Student: What surface does this nanobody cover on its target, the biotin carboxyl carrier protein of acetyl-CoA carboxylase from Actinomycetes?

The target is MESVRDSAALLLSQVARPPSLLRLEAGEVVIELRWDPPAAGTERPQDAPRPEPDAAETPIGPALVRSPTVGVFYHAPEPGNPPFVTEGSLVEPGQQVGIVEAMKMMIPVRAEQHGRVLAVLKGDGEQVEYAEGLMSLEVMD

The starting binder is QLQLVESGGGLVQAGGSMRLSCAASRNIDGYVMGWHRQAPGKQRELVAKIFKTFIRYADSVKGRFTISRDNTKNTVYLQMNSLKVEDTAVYYCAAVHVSTLDDYWGQGTQVTVSS

Modelled complex:
């Protein structure tokens, strides 16, 4: 197996969502990750007409921190340790908020945005699916 | 399906008070409940939202408006004091489920503040 592919797989497993662009170069090492903005909030067909907000410009709900893979969600780095976050905690982008264990790998779960934890949606040791919501954040500036 | 029905809107003179109610068709535990408003020709904007003890207000209404909820009645309130002409808008109740992010909107209630 190529070491670049192994590195790419590890990097992709470390992020809350896959990037839209992954660029790797091995000679003269270059690593570039880019995330597209969240897909423009297309208005889903709900029933017709209510006065329309521009859905992309009117965020009304929380953001979710989602599981990067199928696995087991843990609240703390080790049994008996305090949890990474609780309801009311402030978090920063890149801050670890949990762990998902998959295939003998402990994958850190990180917040992508500055915010406050509104709810922790999954219990310690609970089985979770890919992209399942682990906690809800009130996004803050 | 969660259904939301606003009530309490109407005409009020500047400096007056009004209370809006939003009745939900089922338990609102697990939802971020909020009020939004849209003045003619403007984009809809957040007024206030509440989840458990967490409350946020738009800067333009802080100190004048109070959001509250009564889970036993599945109802959210917006107490509006010291009303200004610029508060004139259609006020919408909204709910967003914290785990699914499904959102629900009421039909809106008109609030008109006259000078």
């Amino acid at each position: 197996m190529e070491s670049v592919r192994d590195s790419a797989a590890l990097l992709l497993s470390q992020v809350a969502r896959p990037p839209s662009l992954l660029r790797l170069e091995a000679g003269e090492v270059v690593i570039e990750l880019r995330w597209d903005p969240p897909a423009a909030g297309t208005e889903r067909p709900q029933d017709a007409p209510r006065p329309e907000p521009d859905a992309a410009e009117t965020p009304i709900g929380p953001a979710l921190v989602r599981s990067p893979t199928v696995g087991v969600f843990y609240h703390a780095p080790e049994p008996g340790n305090p949890p990474f976050v609780t309801e009311g905690s402030l978090v920063e982008p890149g801050q670890q908020v949990g762990i998902v264990e998959a295939m003998k790998m402990m994958i850190p779960v990180r917040a992508e945005q500055h915010g406050r934890v509104l709810a922790v949606l999954k219990g310690d040791g609970e089985q979770v699916e890919y992209a399942e919501g682990l906690m809800s954040l009130e996004v803050m500036d | 399906q969660l259904q939301l029905v606003e009530s309490g809107g109407g005409l009020v003179q500047a400096g007056g008070s009004m209370r809006l109610s939003c009745a939900a068709s089922r338990n609102i535990d697990g939802y971020v409940m909020g009020w939004h408003r849209q003045a003619p020709g403007k984009q809809r904007e957040l007024v206030a939202k509440i989840f458990k003890t967490f409350i946020r207000y738009a800067d333009s209404v802080k100190g004048r408006f109070t959001i509250s909820r009564d889970n036993t009645k599945n109802t959210v309130y917006l107490q509006m004091n010291s009303l200004k002409v610029e508060d004139t808008a259609v006020y919408y109740c909204a709910a967003v489920h914290v785990s699914t992010l499904d959102d629900y909107w009421g039909q809106g209630t008109q609030v008109t503040v006259s000078s």

Tutor: It covers a target loop around Ile60 and Pro62, and a neighbouring patch bearing Leu118, Leu121 and the acidic Glu87 and Glu138. Numbering is sequential along each chain, with no antibody scheme. All structures and binding effects here are computed, not measured.

Student: Is p.Val96Phe/p.Leu101Met a weaker or stronger partner for the target?

Tutor: Weaker, the predictions suggest. In the binder's CDR3, Val96 rests on target Ile60, Gly61 and Pro62, and Leu101 on target Pro62 and Leu64. The replacements may crowd that loop, but the variant cannot be placed reliably.

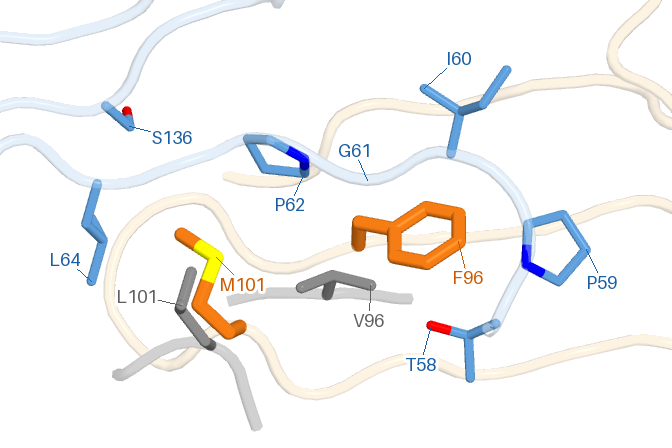
The p.Val96Phe/p.Leu101Met sites, with old side chains gray, new ones orange and target residues, including Ile60, Pro62 and Leu64, blue. These views use one predicted model apiece and draw its polar contacts as dashes; the text counts only contacts that most of the models share.

Student: With p.Phe54Pro/p.Val98Trp, does the binder become less sticky?

Tutor: Yes, it is predicted to be far less sticky. Phe54 in CDR2 covers target Gly88, Arg116 and Leu118, while Val98 in CDR3 touches target Pro62 and makes a backbone hydrogen bond to Ser136. No trustworthy complex emerges, and either mutation could be responsible.

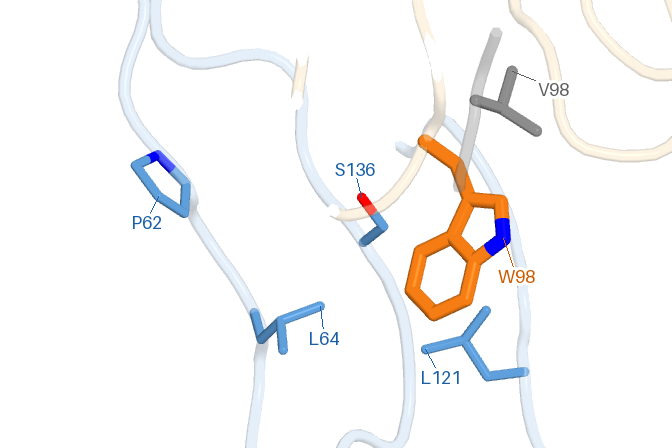
The p.Val98Trp mutation near target Pro62, Leu64, Leu121 and Ser136.

Student: Would p.Arg56Phe make a stronger or weaker candidate?

Tutor: Neither; it is modelled as equivalent and is not kept. This CDR2 residue trades a salt bridge with target Glu138 for packing on Thr58 and Pro59. The binder shifts, losing some contact with target Ile60 and Leu118 but reaching Ala63, so gains and losses may cancel.

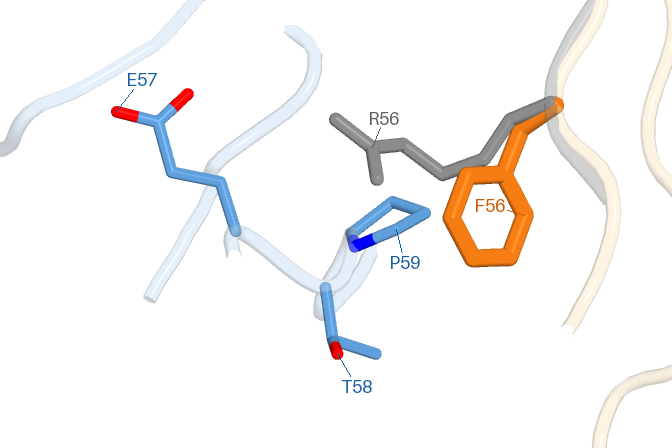
The p.Arg56Phe mutation by target Glu57, Thr58 and Pro59, with the old binder laid onto the new pose.

Student: Would p.Val98Tyr disrupt binding?

Tutor: Yes, predicted binding suffers badly. The binder's compact valine sits against target Pro62 and bonds through its backbone to Ser136, whereas tyrosine yields no dependable arrangement. A large ring probably fits that spot poorly.

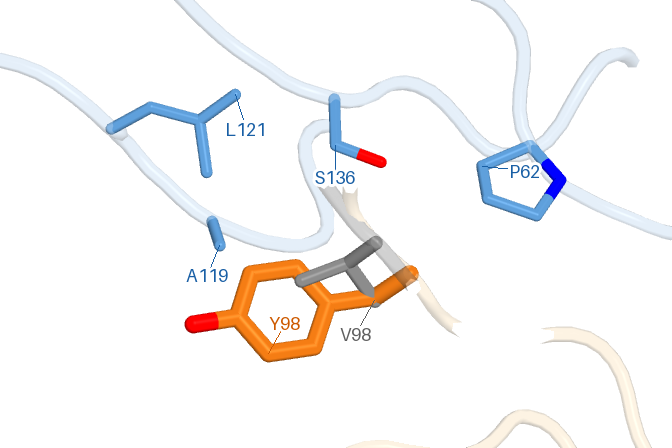
The p.Val98Tyr mutation among target Pro62, Ala119, Leu121 and Ser136.

Student: Suppose p.Phe51Met/p.Val98His were present. Would this be a poorer binder?

Tutor: Yes, a much poorer one is expected. CDR2 gives up the ring lying on target Leu118, and a polar ring replaces the valine beside target Pro62. The new contacts are uncertain. Trouble with rings at binder position 98 would fit, though methionine may contribute.

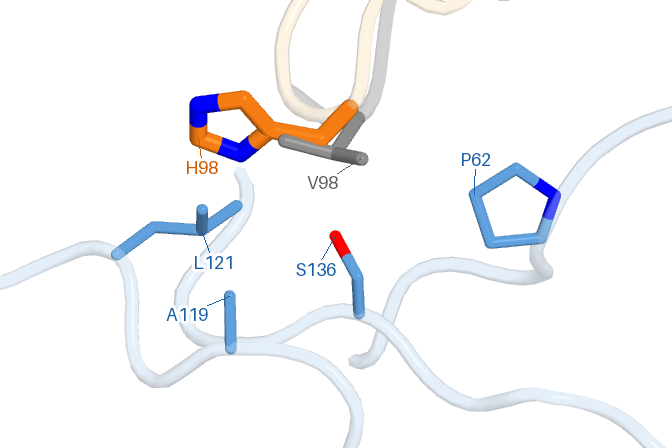
The p.Val98His mutation, laid onto the earlier pose, with target Pro62, Ala119, Leu121 and Ser136.

Student: Is p.Lys52Gly/p.Leu101Glu a weaker or stronger partner?

Tutor: Far weaker, by prediction. Glycine cannot make the salt bridge from CDR2's Lys52 to target Glu87, and glutamate brings a charge where the binder's leucine meets nonpolar target Pro62 and Leu64. Both are plausible costs, but no reliable structure separates them.

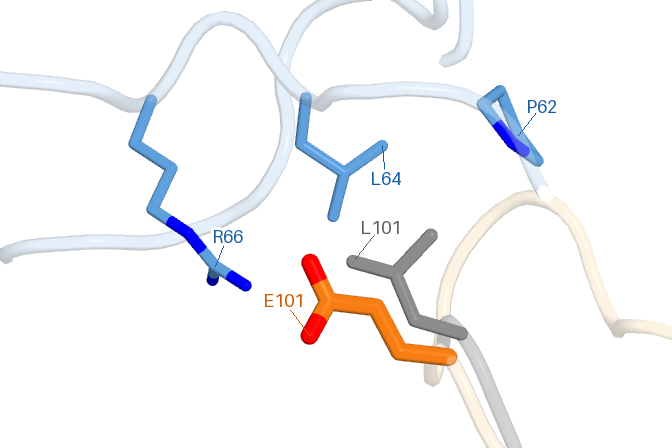
The p.Leu101Glu mutation, laid onto the earlier pose, near target Pro62, Leu64 and Arg66.

Student: Does p.Val96Asn/p.Ser99Lys make the binder less sticky?

Tutor: Yes, much less, as computed. In CDR3, polar asparagine replaces the valine on the target's Ile60 to Pro62 stretch, and a long, charged lysine replaces the serine against target Leu121. Neither seems suited to these greasy surfaces, although the variant's placement is unresolved.

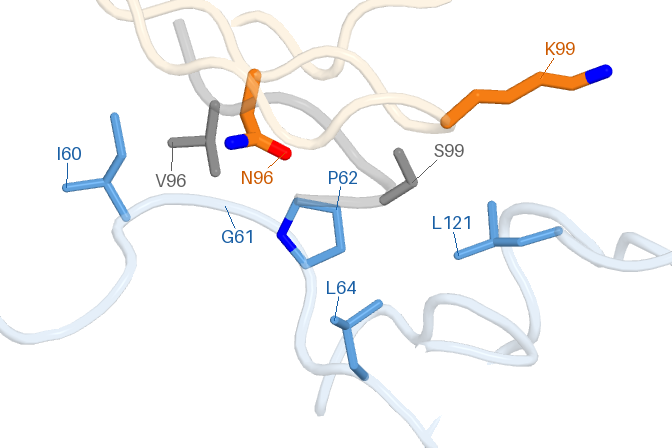
The p.Val96Asn/p.Ser99Lys sites with target Ile60, Gly61, Pro62 and Leu121.

Student: Would p.Phe51Tyr/p.Asp103Ser be a stronger or weaker candidate?

Tutor: Stronger, the model indicates, so it becomes the parent sequence. Binder Tyr51 keeps a ring on target Leu118, while position 103 in CDR3 sheds its charge and moves from target Ile60 to Pro59. The binder resettles: its His36 and Val96 also exchange Ile60 packing for Pro59, and its Ala94 joins them. This seating around the proline may explain the gain, but neither mutation can be credited alone.

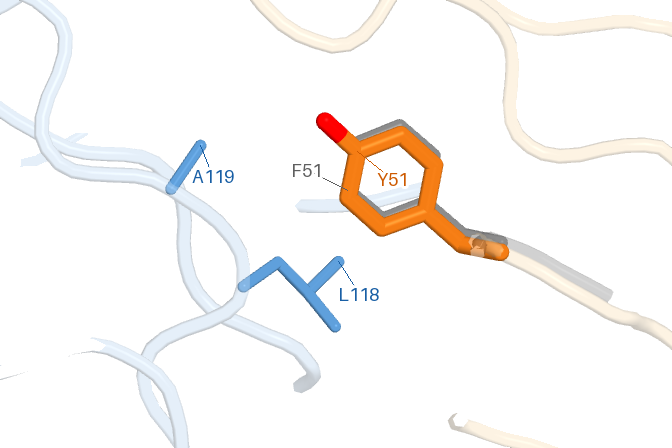
The p.Phe51Tyr mutation beside target Leu118 and Ala119.

Student: Would p.Lys52Tyr disrupt binding in this new parent sequence?

Tutor: Yes, modelled binding weakens. The binder's lysine pairs with target Glu87, whereas tyrosine finds no lasting partner and the pose moves. Losing the charge pair is the likely cost.

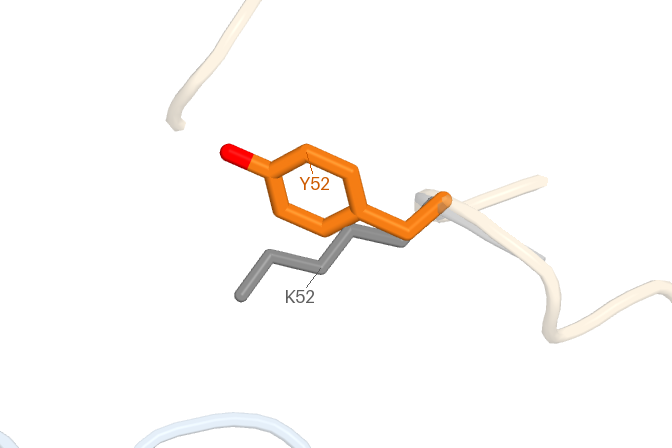
The p.Lys52Tyr mutation, with the old binder laid onto the new pose and no target residue close enough to draw.

Student: Suppose it carried p.Lys49Met/p.Phe54Val. Would it bind more poorly?

Tutor: Yes, far more poorly, according to the predictions. In CDR2, methionine cannot reproduce lysine's salt bridge to target Glu138, and valine is probably too small to span target Gly88, Arg116 and Leu118 as phenylalanine does. Without a credible complex, the blame cannot be divided.

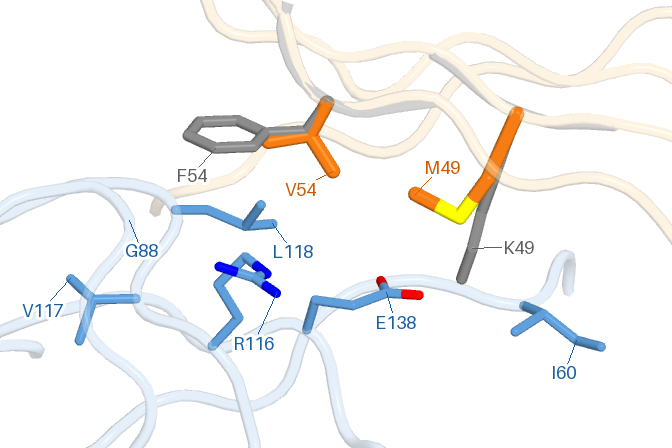
The p.Lys49Met/p.Phe54Val sites, laid onto the earlier pose, with target Gly88, Arg116, Leu118 and Glu138.

Student: Is p.Val98Ile a weaker or stronger partner?

Tutor: Stronger, by prediction, and it is carried forward. In the parent sequence, the binder's Val98 offers only its backbone hydrogen bond to target Ser136. Isoleucine keeps that bond and nestles against target Pro62, Leu118, Leu121 and Ser136. One extra carbon apparently fills a hydrophobic hollow while preserving valine's branched shape.

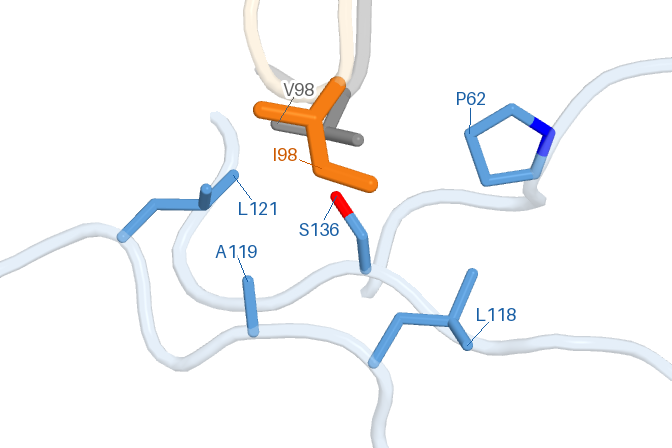
The p.Val98Ile mutation among target Pro62, Leu118, Leu121 and Ser136.

Student: With p.Arg56Tyr/p.Ile98Tyr, does the binder lose stickiness?

Tutor: Yes, the computed loss is large. Binder Arg56 has a salt bridge to target Glu138 and a hydrogen bond to the Val139 backbone, and its replacement holds nothing steadily. Binder Tyr98 retains the bond to target Ser136 but leans only on Ala119 and Leu121, leaving Pro62 and Leu118. Both losses may matter.

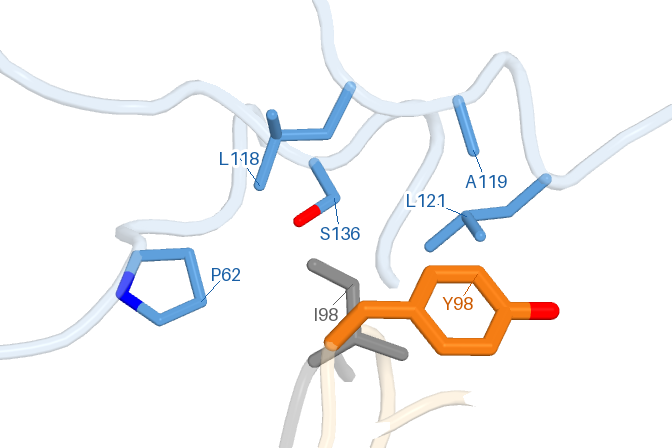
The p.Ile98Tyr mutation with target Pro62, Leu118, Ala119, Leu121 and Ser136.

Student: Would p.Asp102Ser give a stronger or weaker candidate?

Tutor: Neither; predicted binding is about the same, and the parent sequence stays. This CDR3 position has no persistent target contact as aspartate or serine, which probably explains the indifference.

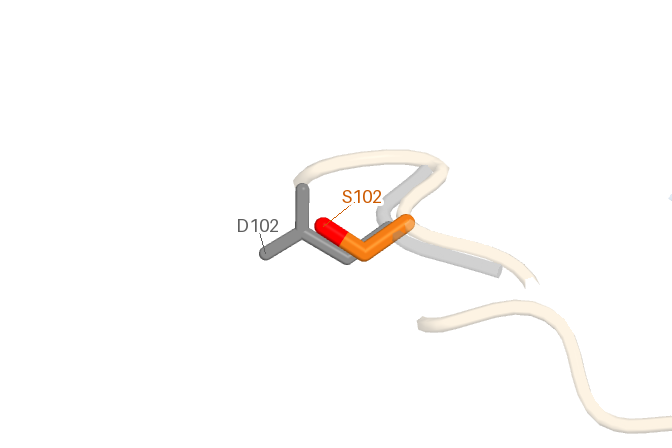
The p.Asp102Ser mutation, with no target residue near enough to draw.

Student: Would p.Lys52Arg disrupt binding?

Tutor: No, it looks undisturbed in the model, though the parent sequence keeps lysine. Arginine forms the same salt bridge with target Glu87. Set beside the tyrosine variant, this suggests that positive charge matters more here than exact shape.

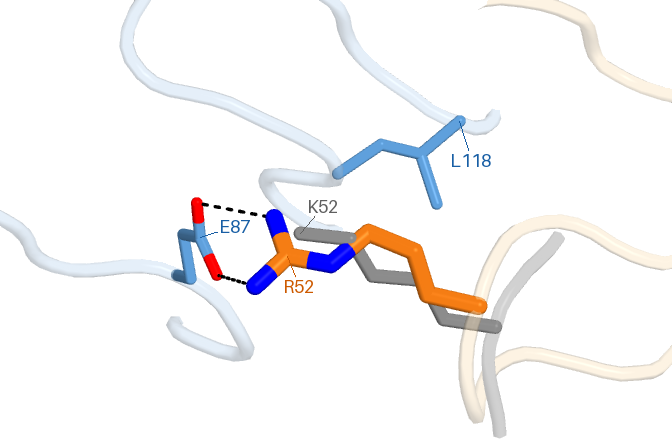
The p.Lys52Arg mutation near target Glu87 and Leu118.

Student: Suppose p.Phe54Arg/p.Tyr104Val were present. Would the binder be poorer?

Tutor: Yes, it is expected to be far poorer. Binder Phe54 lies across target Glu87, Gly88, Arg116 and Leu118, but arginine touches only Arg116, bringing like charges together. Binder Arg56 loses its bridge to target Glu138, and binder Ile98 its packing on target Leu118 and Ser136, although binder Lys49 gains packing on that glutamate. CDR3 position 104 only grazes target Pro59 either way, so the arginine is the likelier cause.

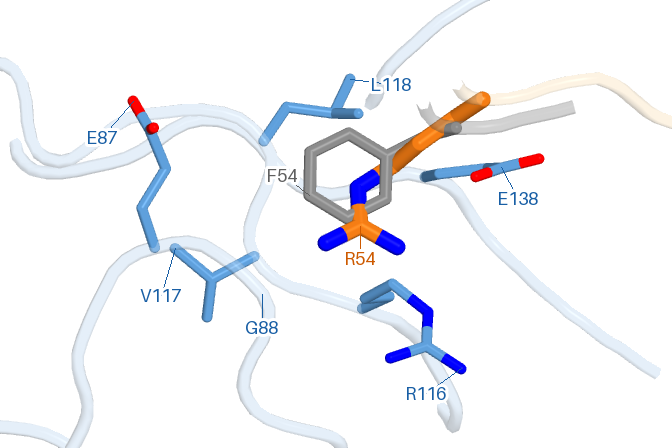
The p.Phe54Arg mutation with target Glu87, Gly88, Arg116, Leu118 and Glu138.

Student: Is p.Tyr104Asp a weaker or stronger partner?

Tutor: Apparently neither, as modelled, so it is not adopted. The binder shifts, but aspartate, like tyrosine, merely brushes target Pro59. This side chain seems to contribute little.

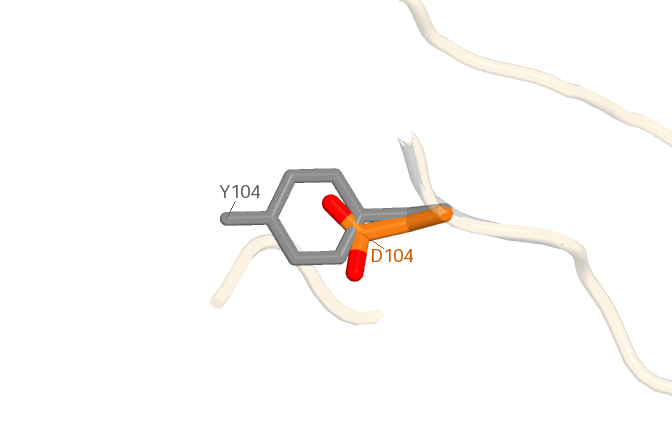
The p.Tyr104Asp mutation, with the old binder laid onto the new pose and no target residue within drawing range.

Student: Does p.Val32Leu/p.Ile98Pro leave the binder less sticky?

Tutor: Yes, far less, the predictions say. Val32 in CDR1 and Ile98 in CDR3 both rest on target Pro62. Leucine may crowd it, while proline restricts the backbone and lacks an amide hydrogen, possibly breaking the bond to target Ser136. No convincing pose is available to check either idea.

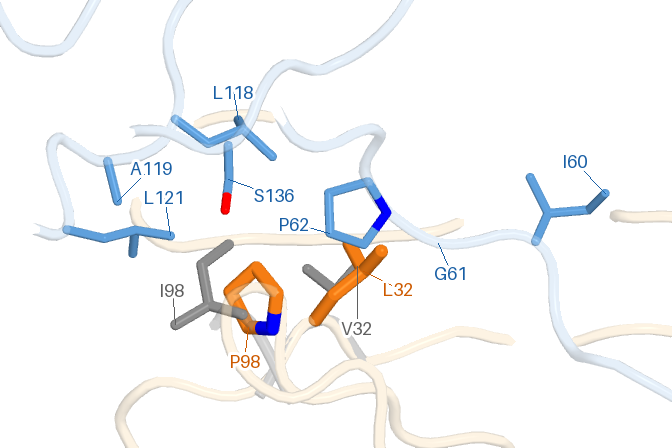
The p.Val32Leu/p.Ile98Pro sites, laid onto the earlier pose, with target Pro62, Leu118, Leu121 and Ser136.

Student: Which design comes out best overall?

Tutor: The one carrying p.Phe51Tyr/p.Val98Ile/p.Asp103Ser. It is predicted to bind far better than the starting design, with moderate confidence in its interface.

Its sequence is QLQLVESGGGLVQAGGSMRLSCAASRNIDGYVMGWHRQAPGKQRELVAKIYKTFIRYADSVKGRFTISRDNTKNTVYLQMNSLKVEDTAVYYCAAVHISTLDSYWGQGTQVTVSS

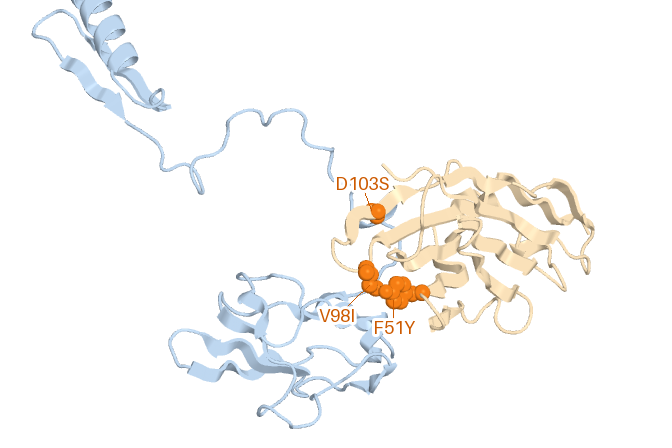
The whole final complex, with the target pale blue, the binder pale orange and side chains that differ from the start as orange spheres.

Student: So what does this target want from a binder?

Tutor: The predictions favor a closely fitted, nonpolar centre. Binder position 98 does best with isoleucine, reaching target Pro62, Leu118 and Leu121 while its backbone bonds to Ser136. Binder Val32, Val96 and Leu101 surround target Pro62, and binder His36, Ala94, Ser103 and Trp105 gather on target Pro59. Rings at binder positions 51 and 54 cover target Leu118. Apart from position 98, these preferences rest on contacts or paired mutations, so they are less certain.

Around that centre, they favor positive binder residues facing the target's acids: lysine or arginine at 52 for Glu87, and Lys49 and Arg56 for Glu138, though phenylalanine at 56 is tolerated in a shifted pose. Binder positions 102 and 104 appear permissive. They argue against a bulky ring at 98 or a lost charge at 52 and, more tentatively, against proline at 54 or 98, polar side chains at 96 and 101, and a small or positive residue at 54, opposite the target's Arg116.